Engineer: The target is Nef1, a nucleotide excision repair endonuclease from Microsporidia, or possibly one domain of it: MIKVSPVQKGNALLEYLSNASWHYDNAITPDYEVNNSVGILFLSLRFHVCKPEYIQKRVRAMRPYKVRILLVHVDIPNYGQIVRELFDSVPLTMVLGFSIEECSRYVRGFEIAGGRSVDAIRRGQNDSEGFLQRIPKINKTDVQQIAGECRTLLEFISKTPAEMEDIPGIGKLKAEEISRFLDMRFE

The starting binder is a 68-residue minibinder: MSPEERLVSHAANGHLLAEEVAKMSPEEQDVAYRRLRNALRVLAEVYPELRVAFERNEEILEEARRRR

The two are predicted to dock like this:
């Protein structure tokens, strides 16, 4: 189920949602709400250049969601620095679409993924436990230390075992568990 | 945004990841591509709402790896 803010009237993205069940809802705070759990703010980079304060105002007005997304339509050239600045300053999960059609595929994809059957055997922790808690012997305090020391996923995965030992509370054994986890082979 | 959510946000942006990996030495790139692929697959299980983004990012990273 996709709810759309009336502010989105005229966005060509809606033309690509024709095969999805959606309706306008003037009570939602984001641009799109998916399955009551995903809030999406849509941002054209062309618009952002003209109105740089807009997105921060929208973030502050948005209600809490389990997942909060900044869906960026990359519709200008030389976008790299602007995308980096948005990543650093906007506290949402950022996803880039290089066409309106790609942006619509993300919105549909978030609905489809959220609708996965619960009959599938759950293989992990409940929704309150995150990615880092999948690492053996890593407790909640360790998660806070790792995530506090690493601003990005790439910064985390690039650490050597010695660099991991510089993280407070992470000794040799935990550093080895982290390295083993990162290097594990998927089928 | 919690610190872990920031790691997830970085993972959801495959073009940013690919640009950053491209700045590494070739040996470091090989490690990064393998670990990112592994991490994206775990992330897709932990955050099924974002699976479409993580799967797209795996494709983006594989394309970048082939171009080097």
């Amino acid at each position: 189920m996709i709810k759309v803010s009336p502010v989105q009237k005229g966005n060509a993205l809606l033309e690509y949602l024709s095969n999805a069940s959606w309706h306008y809802d003037n009570a939602i705070t984001p641009d799109y709400e998916v399955n009551n759990s995903v809030g999406i703010l849509f941002l054209s980079l062309r618009f952002h250049v003209c109105k740089p304060e807009y997105i921060q105002k929208r973030v502050r007005a948005m209600r809490p969601y389990k997942v909060r997304i900044l869906l960026v339509h990359v519709d200008i050239p030389n976008y790299g620095q602007i995308v980096r600045e948005l990543f650093d300053s906007v506290p949402l999960t950022m996803v880039l679409g290089f066409s309106i059609e790609e942006c619509s595929r993300y919105v549909r994809g978030f609905e489809i993924a959220g609708g996965r059957s619960v009959d599938a055997i759950r293989r992990g922790q409940n929704d309150s436990e995150g990615f880092l808690q999948r690492i053996p012997k890593i407790n909640k305090t360790d998660v806070q230390q790792i995530a506090g020391e690493c601003r990005t996923l790439l910064e985390f995965i690039s650490k050597t075992p010695a660099e991991m030992e510089d993280i407070p509370g992470i000794g040799k054994l935990k550093a080895e568990e982290i390295s083993r986890f990162l290097d594990m082979r998927f089928e | 945004m919690s610190p872990e959510e920031r790691l997830v946000s970085h993972a959801a942006n495959g073009h940013l990841l690919a640009e950053e990996v491209a700045k590494m030495s070739p040996e470091e790139q090989d490690v990064a591509y393998r670990r990112l692929r592994n991490a994206l697959r775990v992330l897709a299980e932990v955050y099924p709402e974002l699976r479409v983004a993580f799967e797209r990012n795996e494709e983006i990273l594989e394309e970048a790896r082939r171009r080097r």

What does the site look like?

Analyst: It is largely hydrophobic, with scattered charges. Binder helix 1 lies against target F87 and T152, helix 2 against L96, F98 and L154, helix 3 against F131, I157 and F186, and helix 4 against Y106 and F110. Every structure and every effect on binding here comes from computation rather than experiment.

Engineer: What does R51A/N57Q do to binding?

Analyst: Nothing notable; predicted binding holds steady. In helix 4, A51 removes a positive charge near target R116, and Q57 hydrogen-bonds to target Y106, where asparagine has no steady contact. Both look helpful, yet together they bring no clear gain. The starting sequence remains the working design.

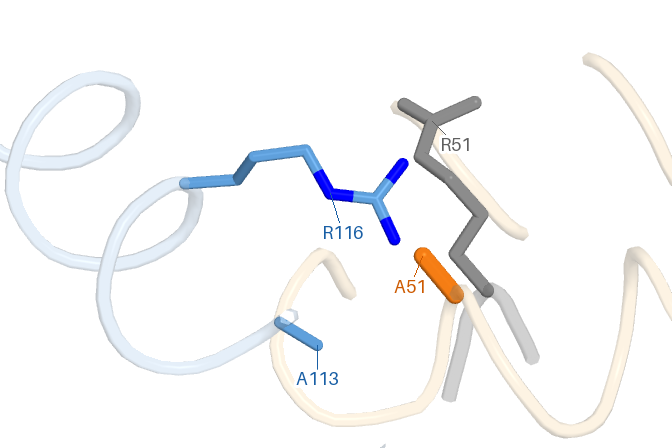
R51A near target A113 and R116, with the old side chain gray, the new one orange and target residues blue. Only one of the repeated predictions is pictured each time, with dashes for its possible hydrogen bonds; some don't hold up in repeat predictions, and the text doesn't count them.

Engineer: Tighter or looser binding after R34L/N38Q?

Analyst: Much looser, by prediction, with no reliable placement of the binder. In helix 3, R34 forms a salt bridge with target D183, and N38 hydrogen-bonds to the backbone of target L182 and M184. Leucine cannot keep the bridge, and glutamine may be too long for those bonds; either could be responsible.

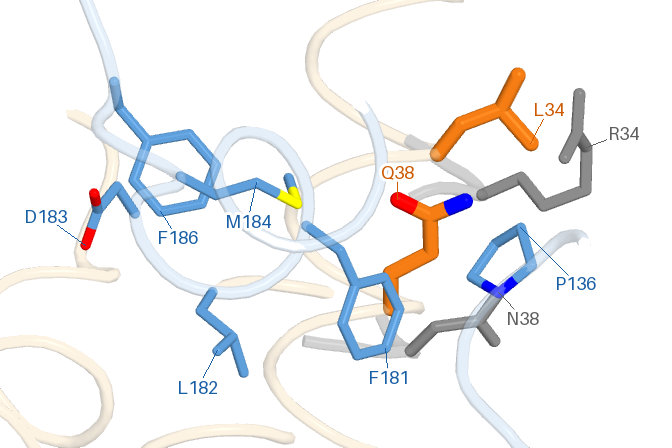
R34L/N38Q beside target L182, D183, M184 and F186.

Engineer: Does H15R/R56Q bring stronger binding than the working design's?

Analyst: Yes, stronger binding is predicted. In helix 2, H15 rests against target L96 and F98; arginine keeps F98 and adds a salt bridge to target E102. Binder position 56 gives up its own bridge to E102, so that carboxylate may be better served from helix 2. Both mutations are carried forward.

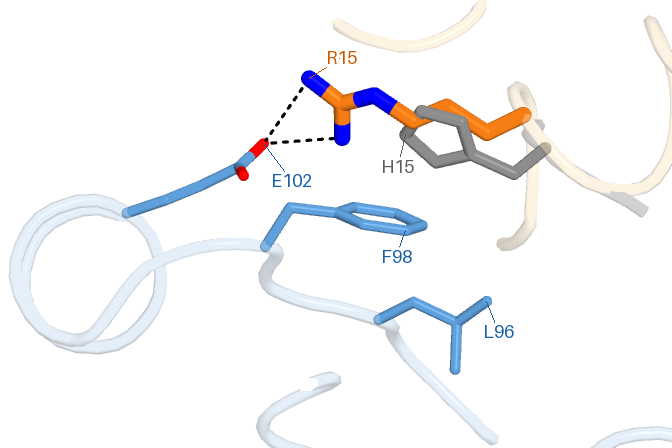
H15R with target L96, F98 and E102.

Engineer: What does A11G/E45D do to binding?

Analyst: It greatly weakens predicted binding, leaving no trustworthy pose. Binder A11 only grazes target L153, but glycine may destabilize helix 1. In helix 3, E45 pairs with target R134, which the shorter aspartate may reach less comfortably. The two effects cannot be separated.

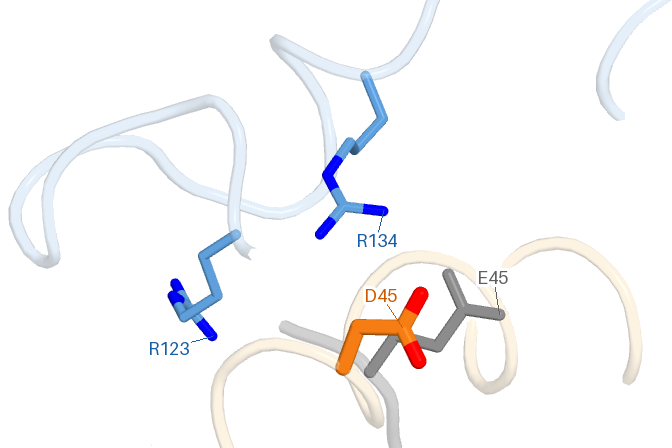
E45D, laid onto the earlier design's pose, near target R123 and R134.

Engineer: Tighter or looser after A32G/N57H?

Analyst: Far looser in the model. Binder position 32 still only brushes target I157, and position 57 likewise target Y106, so the contacts don't explain the drop. Glycine within helix 3 may cost helical stability.

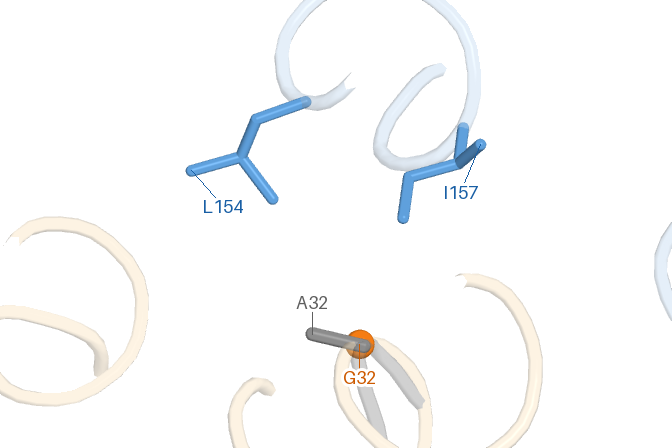
A32G near target L154 and I157.

Engineer: Does E45D/E49R give stronger binding?

Analyst: No, predicted binding weakens sharply. Binder D45 forms salt bridges with target R123 and R134, so aspartate can reach after all. In the binder's loop, E49 pairs with target K66, whereas R49 puts positive beside positive. That repulsion is a plausible cause, though it is not isolated.

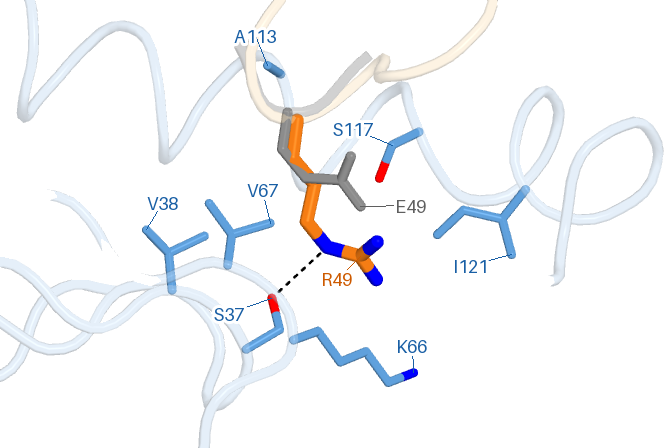
E49R among target residues including V38, K66 and V67.

Engineer: What is the effect of A11V/R15Q?

Analyst: It weakens computed binding. Binder V11 makes fuller contact with target L153, but binder H10 loses its hydrogen bond to that residue and L36 loses its packing there, which suggests crowding. Binder Q15 keeps target F98 but lacks the charge to pair with E102.

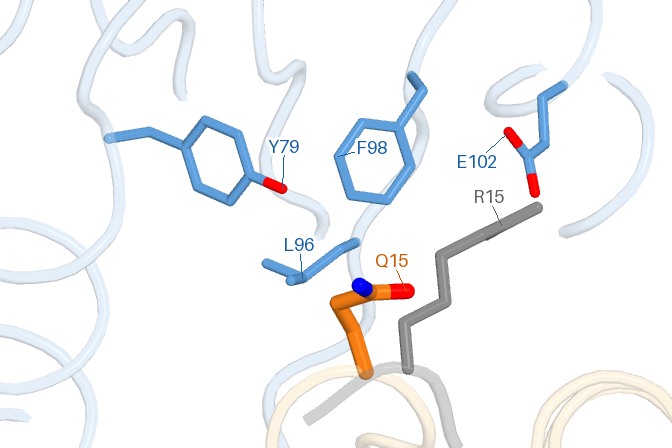
R15Q with target Y79, L96, F98 and E102.

Engineer: Tighter or looser binding after H10S/V31R?

Analyst: Tighter, as modelled. In helix 1, serine keeps histidine's contacts with target F87 and T152 and the hydrogen bond to the L153 backbone, while binder A11 now settles against L153. A smaller residue may let the helix sit closer. In helix 3, V31 has no steady partner and R31 merely skims target S158 and T160. Neither earns sole credit, and both join the working design.

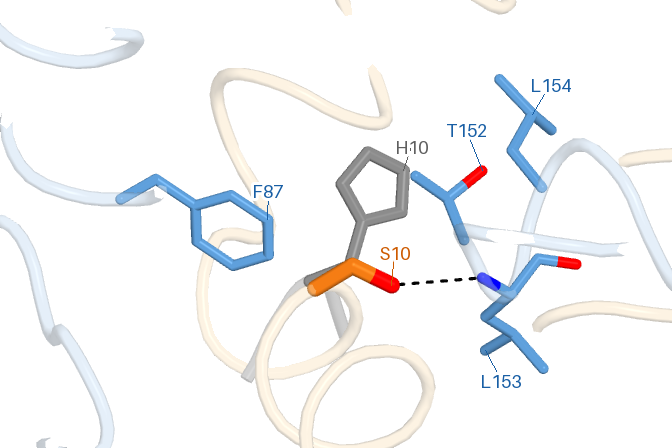
H10S with target F87, T152, L153 and L154.

Engineer: Does R31V/Q56K bind more strongly than that design?

Analyst: No, predicted binding is about equal. Valine gives up the faint contacts of binder R31, and K56 lies against target Y106 just as glutamine does. This hints that S10 matters more in the preceding gain, although K56 could mask a loss. The working design keeps R31 and Q56.

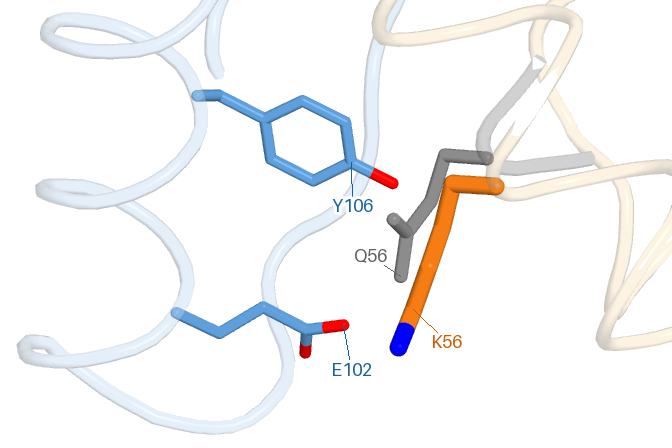
Q56K near target E102 and Y106.

Engineer: What does S10T/R15Q do?

Analyst: It loosens binding in the prediction. Binder T10 keeps serine's partners, and position 15 touches target F98 either way; R15 shows no steady E102 bridge in this working design. Binder L36 and A39 both lose target L153, perhaps because threonine's extra methyl shifts the packing, though losing arginine's charge may also count.

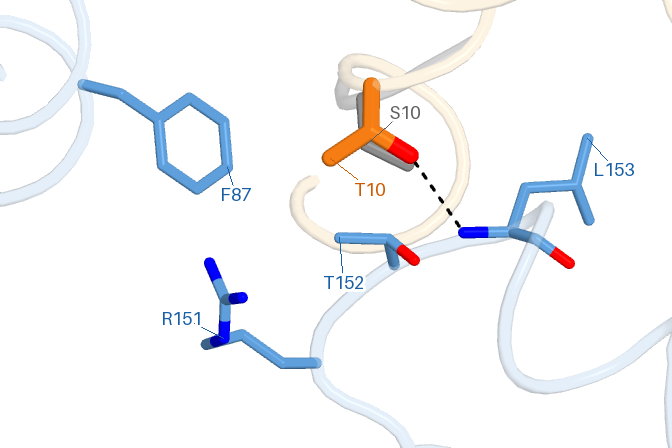
S10T with target F87, R151, T152 and L153.

Engineer: Tighter or looser with P3G/R6I?

Analyst: Looser, by prediction. Binder I6 keeps target F87 and removes a like charge near target R151, but G3 gives up most of proline's contact with target A147. Glycine and the beta-branched isoleucine may also make the start of helix 1 less stable.

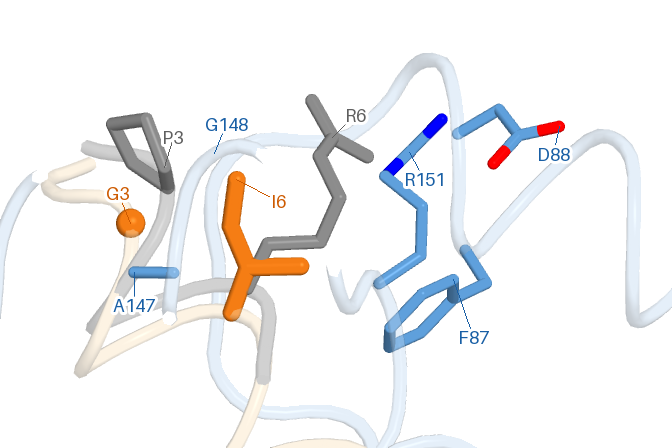
P3G/R6I near target F87, D88, A147 and R151.

Engineer: Does A12M/R15I strengthen binding?

Analyst: No, it is expected to weaken it. Binder M12 fills in against target T93 and V95, which alanine hardly reaches, and I15 adds target Y79 to its F98 contact. However, binder E49 and L50 come away from target V67. The added bulk may displace that loop, and position 15 again loses its charge.

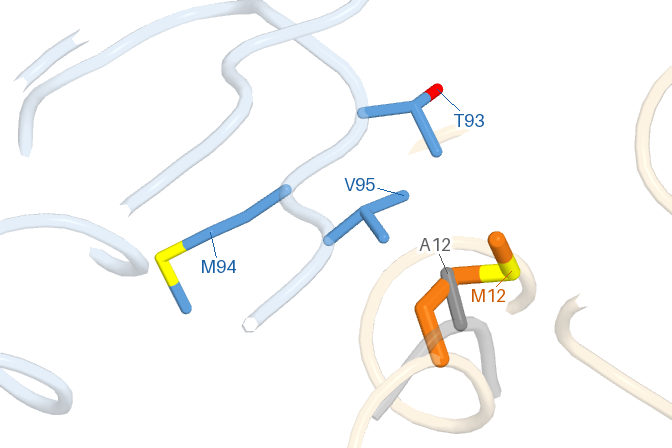
A12M with target T93, M94 and V95.

Engineer: What does V8A/I60V do to binding?

Analyst: Predicted binding falls steeply, and no dependable complex emerges. Binder V8 has only glancing contact with target F131, and I60 has no lasting target contact, so the interface doesn't explain it. Trimming both hydrophobic side chains may undermine the binder's own packing.

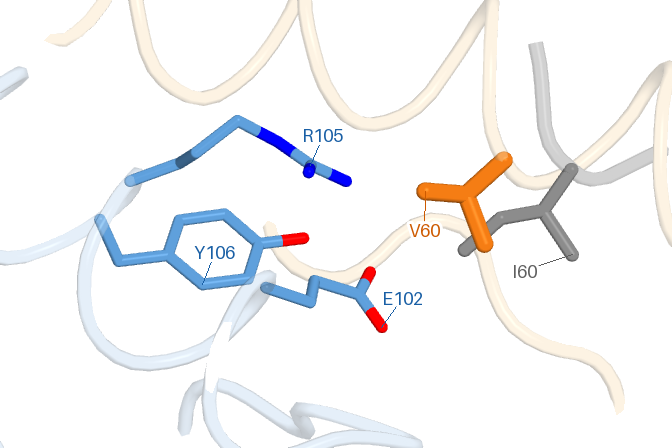
I60V with target E102, R105 and Y106.

Engineer: Tighter or looser after A11K/E45K?

Analyst: Much looser, as computed, with the binder's position left uncertain. Binder A11 sits against target L153, a hydrophobic spot probably ill suited to a long, charged lysine. E45K reverses the charge that pairs with target R134. Either could disrupt the fit.

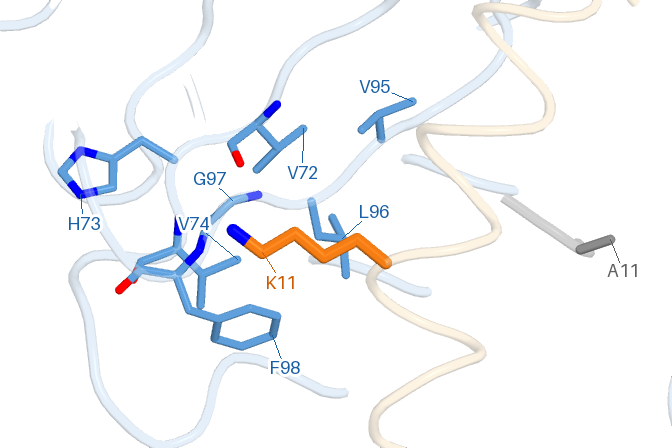
A11K, laid onto the earlier design's pose, with target residues including V95, L96 and F98.

Engineer: Does V42L/L50V improve on the working design?

Analyst: No, modelled binding weakens. In helix 3, V42 nestles among target F131, R134, F181 and F186, and leucine loses F186. In the binder's loop, L50 reaches target V67 and T93, while the shorter valine holds neither. Shape seems to matter as well as hydrophobicity.

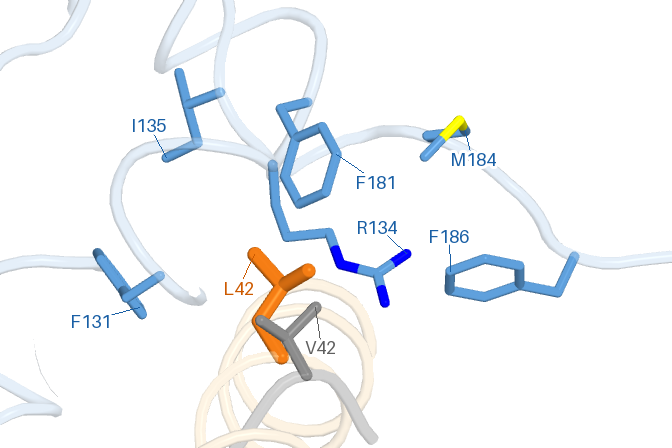
V42L among target F131, R134, F181 and F186.

Engineer: What does V21I/N57Q do to binding?

Analyst: It strengthens predicted binding. In helix 2, isoleucine's extra carbon turns a marginal contact with target L154 into packing, and binder L17 joins in. The longer Q57 hydrogen-bonds to target Y106, which asparagine only brushes. That bond brings no gain alongside R51A, so I21 may contribute more, but the backgrounds differ. Both enter the working design.

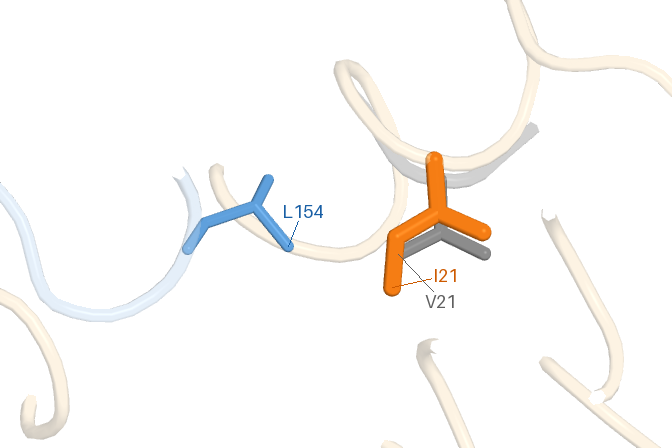
V21I beside target L154.

Engineer: Tighter or looser after M1F/L36W?

Analyst: Looser in the model. At the binder's N-terminus, phenylalanine touches target P91 and L92 as methionine does. In helix 3, L36 fits against target L153 and I157, whereas tryptophan scarcely engages either. Its broad ring probably suits that space poorly.

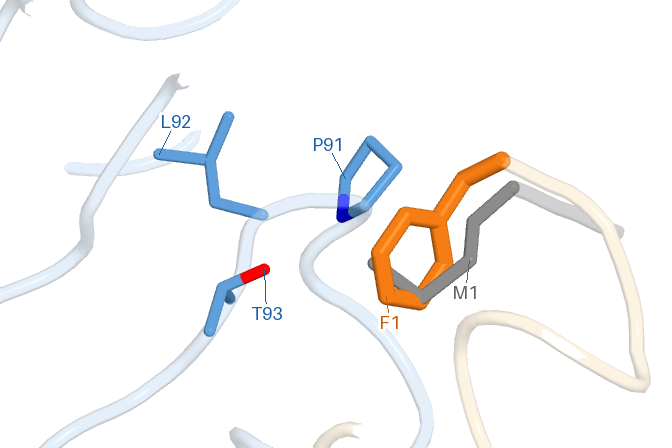
M1F with target P91, L92 and T93.

Engineer: Does S10Q/V52F bring stronger binding?

Analyst: No, predicted binding is far weaker. Binder Q10 adds a hydrogen bond to the target R151 backbone, and F52 in helix 4 trades target F110 for R105 and Y106. Meanwhile binder L7 loses target C150, and binder Y47 loses target F131. The larger side chains may gain local contacts at the expense of the wider fit.

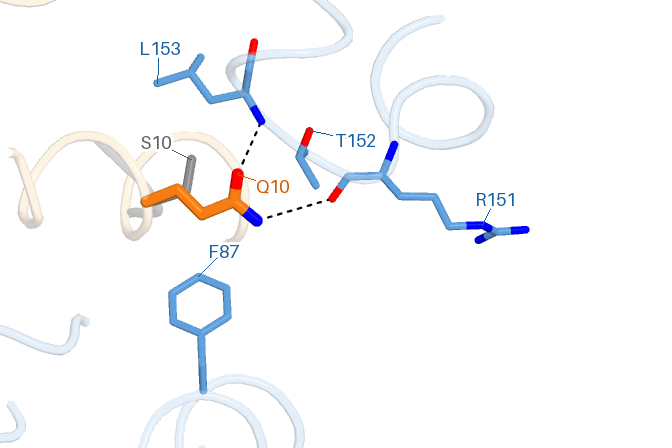
S10Q with target F87, R151, T152 and L153.

Engineer: Which design comes out best overall?

Analyst: The one carrying H10S/H15R/V21I/V31R/R56Q/N57Q. It has a confidently modelled interface and is predicted to bind far better than the start: MSPEERLVSSAANGRLLAEEIAKMSPEEQDRAYRRLRNALRVLAEVYPELRVAFEQQEEILEEARRRR

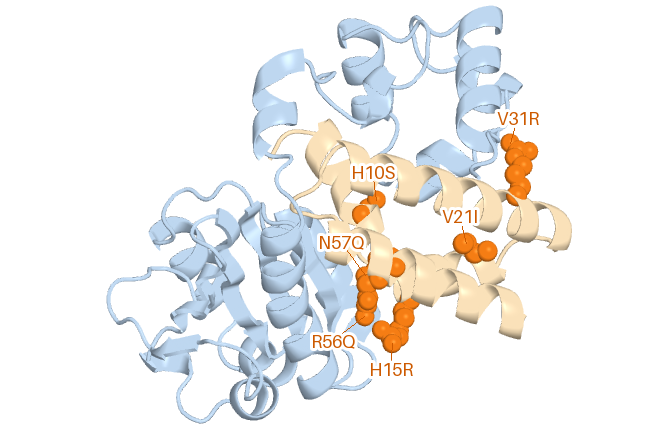
The final complex, with the target pale blue, the binder pale orange and side chains that differ from the start as orange spheres.

Engineer: So what does this target want from a binder?

Analyst: The predictions favor closely fitted aliphatic side chains on its hydrophobic patches: binder L7 and L36 on target L153, binder L17 and I21 on target L154, and binder V42 among target F131, F181 and F186. They favor small residues at binder positions 10 and 11, with serine bonding to the target L153 backbone and alanine beside it.

Around that packing, the favored design has complementary polar groups: binder R15 by target E102, binder R34 and R35 by target D183, binder N38 on the target backbone, and binder Q57 on target Y106. It also keeps glutamates at 45 and 49, toward target R134 and K66, though their salt bridges are not steady in the final model.

The predictions argue against reversing those charges, putting glycine in helices, shrinking V8, L50 or I60, and adding bulk at binder positions 10 to 12, 36, 42 or 52. Because the mutations come in pairs, each single-position preference is an inference, and a new contact alone does not ensure better predicted binding.